Engineer: The target is Immunity protein 35 from Streptosporangium subroseum, or possibly one domain of it: MMIEARRAEYMRVIEIRATGCEGHAIVVSEYDWYGFLANIKGDLYEPHFGSDDRVFVTIGRGTLSSVETDPESWQFFVSAVKATLFDNLPEPLESWQNARTLKELGQQRMRRLWRAPDTR

The starting design is an 80-residue minibinder: SKEEELLNALNELIAAGVVSPKQEKKLRKIIKKIVGSSLLRQFFYAQARVVLHEDTNESVDEMIEALEIYIEIDEEEKAQ

The two are predicted to dock like this:
């Protein structure tokens, strides 16, 4: 259950969910999102580990704003955050983004930039 | 209650001194429209955090406009 995020279209907020958890997305301000990413990069954030080997990730204010995932997916997300893959989510309207899709988007953008130069 | 939680978030914005009386009326109407939707309540709370960070009257207008758009989208989806 990978952690996925996307920009909201009409607000400066980020939607977050675990893959396959439809209808359980949580919403946080852009400011709380970037603070969360910074805390992960600084090793200042610890998720809550449940009794059944579940990982509960809280972002921003309130205990009602949590994402449930597993230890492997959490470690994969942390690695992606430290690799800055979540620092610049694409413009809104698109599908949910996880570490794999963000890596692929970066590679696709690099390939587009190296297409044939402008010739008249 | 869920409505009381939304009203508490609104009171926090009012206490920050950025909400006009006209904007307050609009936000109270919005609260009544969104109380039954977990997703729309989350948008309200998240955008309220944006307003508290920006600390401007203009950001409250942006919050109202955005919430009205999301309410319309939610109503269209439920109407099928």

What is the site like?

Analyst: Binder helix 3 crosses the target's hydrophobic M11, V13 and V27 and reaches its charged R12 and D32, while helix 4 covers target Y10 and M11. All structures and binding effects here are model predictions, not experimental findings.

Engineer: What do the binder edits F43P and A66V do?

Analyst: The design scores below the start. F43 rests against target M11, V13 and V27, and A66 against Y10 and M11, but the edited binder cannot be placed reliably. Proline may disrupt helix 3, though valine could also crowd its neighbours.

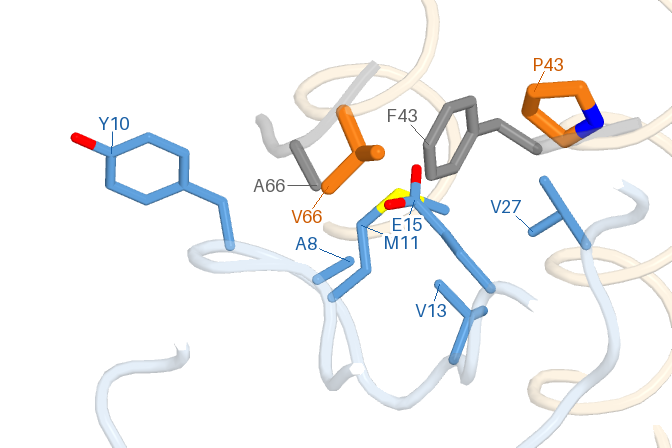
F43P and A66V near target Y10, M11, V13 and V27, with old side chains gray, new ones orange and target residues blue. The close-ups each come from a single predicted structure, whose polar contacts are dashed; a bond that most other predictions lack is treated as absent in the text.

Engineer: And H53A with A66N?

Analyst: Predicted affinity decreases sharply, with no dependable binding mode. Alanine removes the ring touching target Y31, and asparagine brings a polar group to a greasy contact. Either could be responsible.

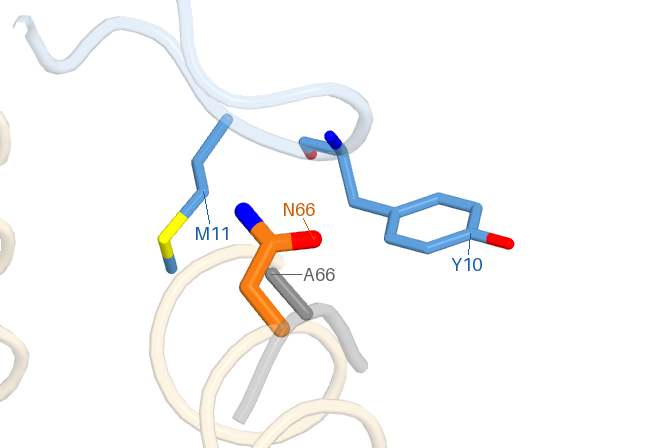
A66N beside target Y10 and M11.

Engineer: What about F43Y and Y45F?

Analyst: This design scores far above the start and becomes the incumbent. Y43 keeps the ring contacts with target M11, V13 and V27, and its hydroxyl adds a hydrogen bond to E15. That is the likelier cause, since neither residue at 45 steadily touches the target, but the edits are not separated.

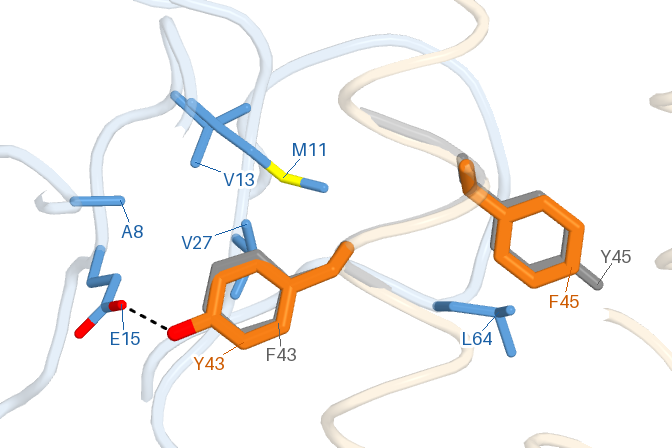
F43Y and Y45F, with target M11, V13, E15 and V27.

Engineer: Next, K2Y in helix 1 and E65H in helix 4?

Analyst: Predicted affinity increases, so both carry forward into a new incumbent. Neither position holds a lasting target contact, before or after. Binder L39, Y70 and I73 gain contact with target L113, but how the edits bring that about is unclear.

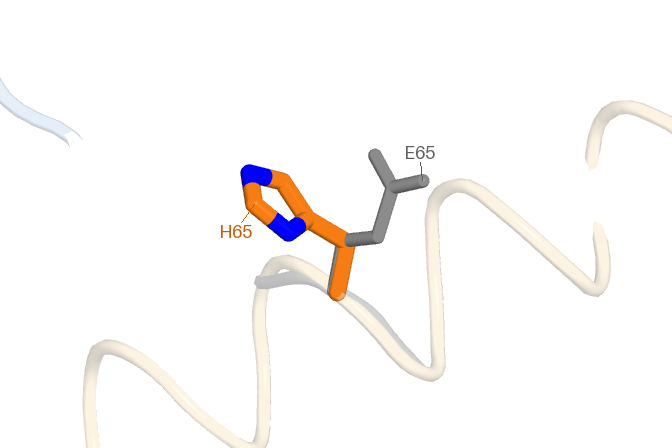
E65H, with the old binder overlaid on the new pose and no target residue close enough to draw.

Engineer: How do L39M and Y70V fare?

Analyst: They are far inferior to the incumbent by the score. M39 trades target L113 and R115 for A25. V70 keeps only M11, giving up tyrosine's contacts with Y10 and L113 and its hydrogen bonds to the E9 and Y10 backbone. Valine lacks both the reach and the hydroxyl.

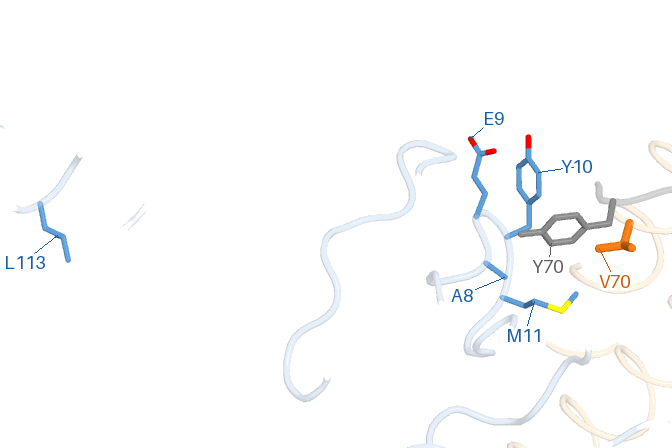
Y70V near target E9, Y10, M11 and L113.

Engineer: And Q47N with R49K?

Analyst: The pair is computed to be unfavorable. N47 still touches target M11, and K49 keeps the salt bridge to D32 but leaves R61. The binder moves, and L67 loses M11, so retaining the charge apparently does not guarantee the fit.

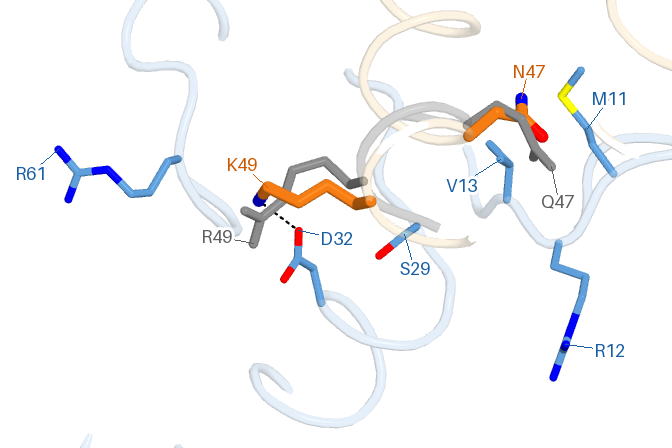
R49K and Q47N near target M11, D32 and R61.

Engineer: What happens with L39A and Q80Y?

Analyst: The design scores far below the incumbent. A39 no longer reaches target L113 or R115, and Y80, at the binder's tail, loses glutamine's hydrogen bond to R112. Helix 4 also loses contacts with this loop as the binder repositions, suggesting that these contacts support one another.

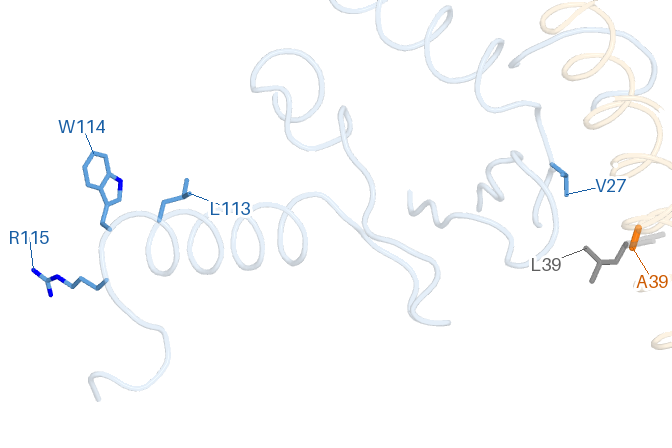
L39A beside target L113 and R115.

Engineer: Y43F together with R49P?

Analyst: Predicted affinity decreases greatly, and the placement becomes uncertain. F43 lacks the hydroxyl for target E15, while P49 cannot form the salt bridge to D32. Since the start docks with F43, the mid-helix proline is the stronger suspect.

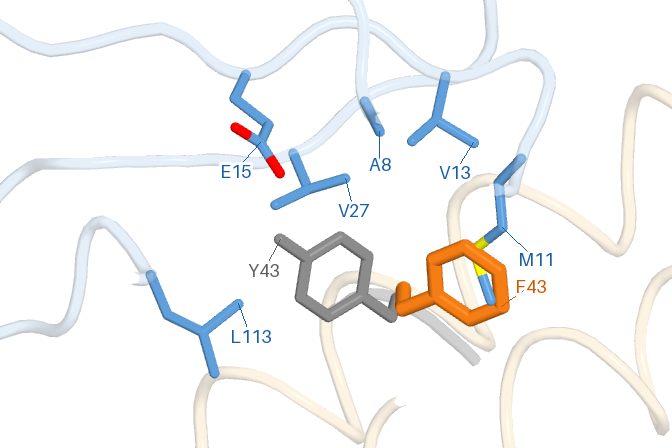
Y43F near target M11, V13, E15 and V27, with the variant overlaid on the earlier pose.

Engineer: What of R49Y and E77Q?

Analyst: They are computed to be strongly unfavorable. Y49 touches target S29, Y31, D32 and R61 but forms no salt bridge. Q77 loses glutamate's hold on R112, L113 and R115, and the binder settles differently. The new ring contacts seem a poor exchange for charge pairing.

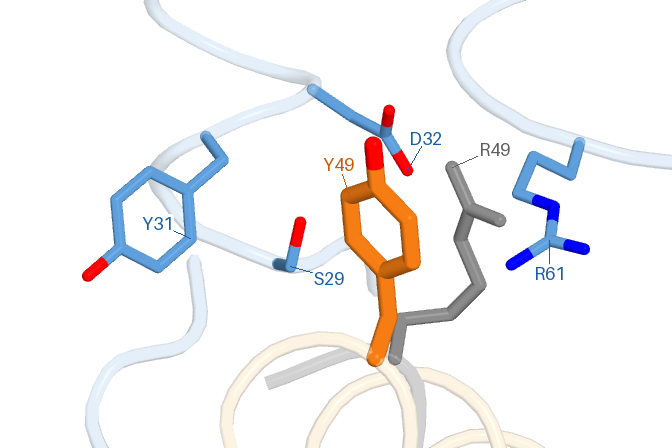
R49Y among target S29, Y31, D32 and R61.

Engineer: And Q42V with E72Q?

Analyst: By the score, this design is inferior. V42 still touches target V27, but loses I26 and has no amide to hydrogen-bond with the A25 and V27 backbone. Q72 also drops the contact with L102, so the cost may be shared.

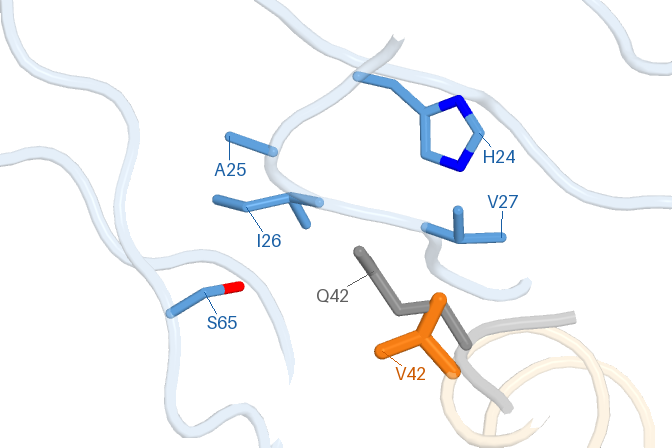
Q42V beside target A25, I26 and V27.

Engineer: How about Q47E and R49W?

Analyst: That combination scores far below the incumbent. E47 stays against target M11. W49 touches S29 and R61 and hydrogen-bonds to D32, probably a weak substitute for the salt bridge. Binder L39, Y70 and I73 also lose target L113.

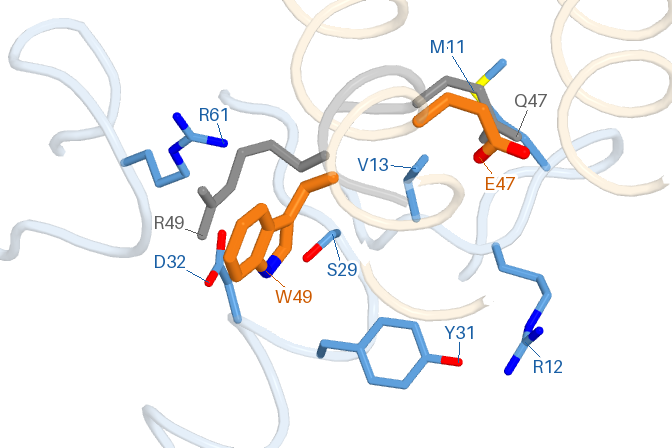
R49W and Q47E near target M11, S29, D32 and R61.

Engineer: N11D in helix 1, plus D74Y in helix 4?

Analyst: Predicted affinity decreases. Binder position 11 makes no regular target contact either way. Y74 gives up the salt bridge to target R115 and only grazes D118, so the lost charge pair is the likelier explanation.

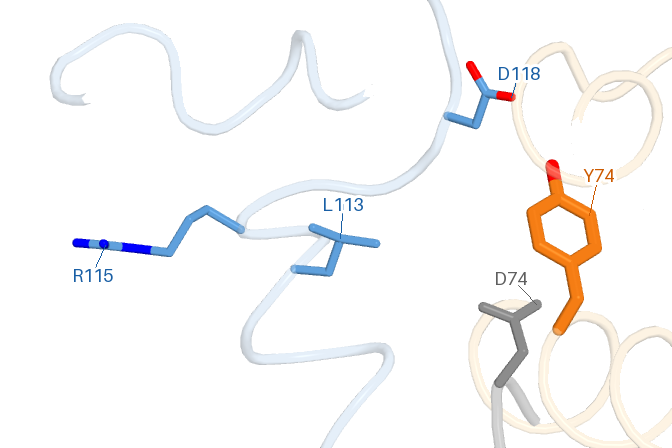
D74Y near target R115 and D118.

Engineer: What comes of L39Y and E54Q?

Analyst: The design is inferior to the incumbent by the score. Despite its size, Y39 does not keep leucine's contacts with target L113 and R115, which suggests that shape matters. Neutral Q54 still touches Y31, but loses the hydrogen bond to it and the salt bridge to R12.

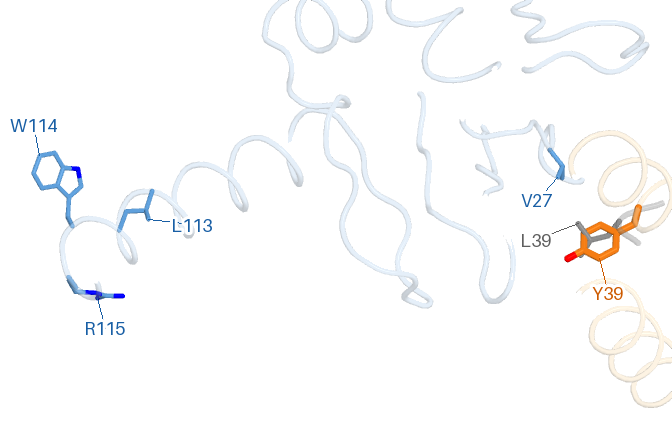
L39Y beside target L113 and R115.

Engineer: And E72Q paired with E77Q?

Analyst: This is computed to be unfavorable. Q72 again leaves target L102. Here Q77 keeps its contacts with R112 and L113, including the backbone hydrogen bond, but loses the salt bridge to R115. That hints that the charge itself helps, although the edit is not isolated.

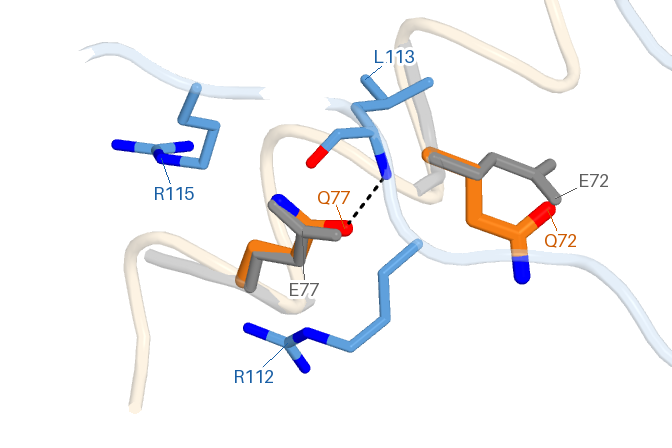
E77Q and E72Q, with target R112, L113 and R115 and the old binder overlaid on the new pose.

Engineer: What about A46E and E77R?

Analyst: Predicted affinity decreases steeply, and no convincing complex emerges. A46 nestles against target V13, V27 and V28, where glutamate would probably bury a charge. R77 would face the like-charged R115.

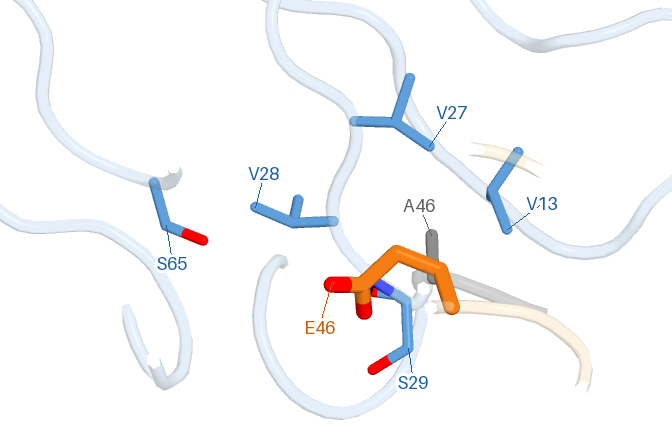
A46E against target V13, V27 and V28.

Engineer: Y43D with A46R?

Analyst: The design scores far below the incumbent and has no trustworthy pose. Aspartate removes the ring covering target M11, V13 and V27 and may repel E15. Arginine is likely too large and polar for alanine's place.

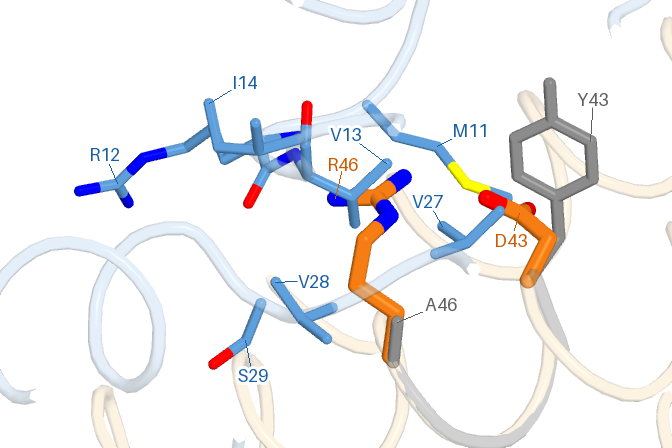
Y43D and A46R near target M11, V13, V27 and V28, with the variant overlaid on the earlier pose.

Engineer: And A46K with E72D?

Analyst: These edits are computed to be highly unfavorable, and the docking is again unresolved. Shorter D72 may miss target L102, while K46 would bring a long, charged chain to the valine patch. Charges of both signs at 46 accompany this result, suggesting a need for something small and nonpolar.

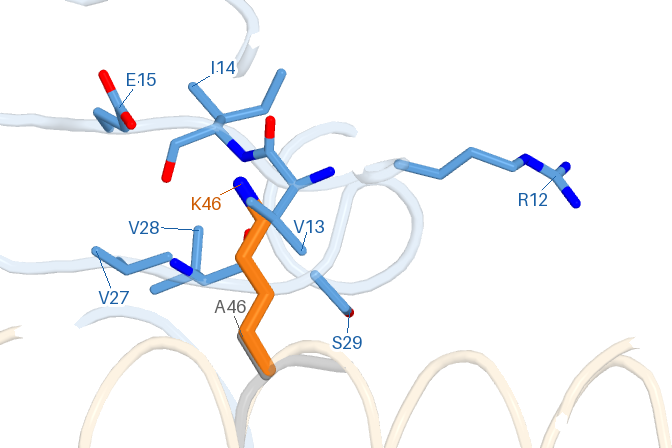
A46K near target V13, V27 and V28, with the variant overlaid on the earlier pose.

Engineer: Which design is best overall?

Analyst: The incumbent carrying K2Y, F43Y, Y45F and E65H, which scores far above the start and has a confidently predicted interface: SYEEELLNALNELIAAGVVSPKQEKKLRKIIKKIVGSSLLRQYFFAQARVVLHEDTNESVDEMIHALEIYIEIDEEEKAQ

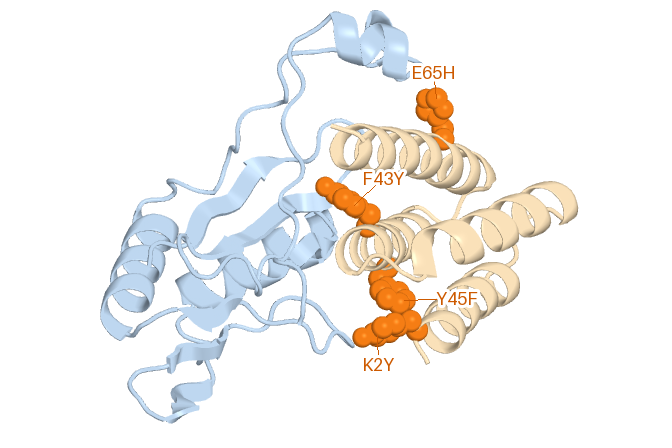
The final complex, with the target pale blue, the binder pale orange and side chains that differ from the start as orange spheres.

Engineer: So what does this target want from a binder?

Analyst: Paired edits leave individual roles inferred, but the predictions favor a hydrophobic centre bordered by matched polar groups. On binder helix 3, that means a tyrosine at 43 covering target M11, V13 and V27 and bonding to E15, a small alanine at 46, an amide at 42 for the target backbone, and leucine at 39 against L113. Binder R49 and E54 pair with target D32 and R12.

On helix 4, they favor a small residue at 66, tyrosine at 70 spanning target Y10, M11 and L113, glutamate at 72 beside L102, and acidic residues at 74 and 77 facing R115. They disfavor prolines in helix 3, bulk or charge at 46, shrinking 39 or 70, and trading salt bridges for neutral or aromatic side chains.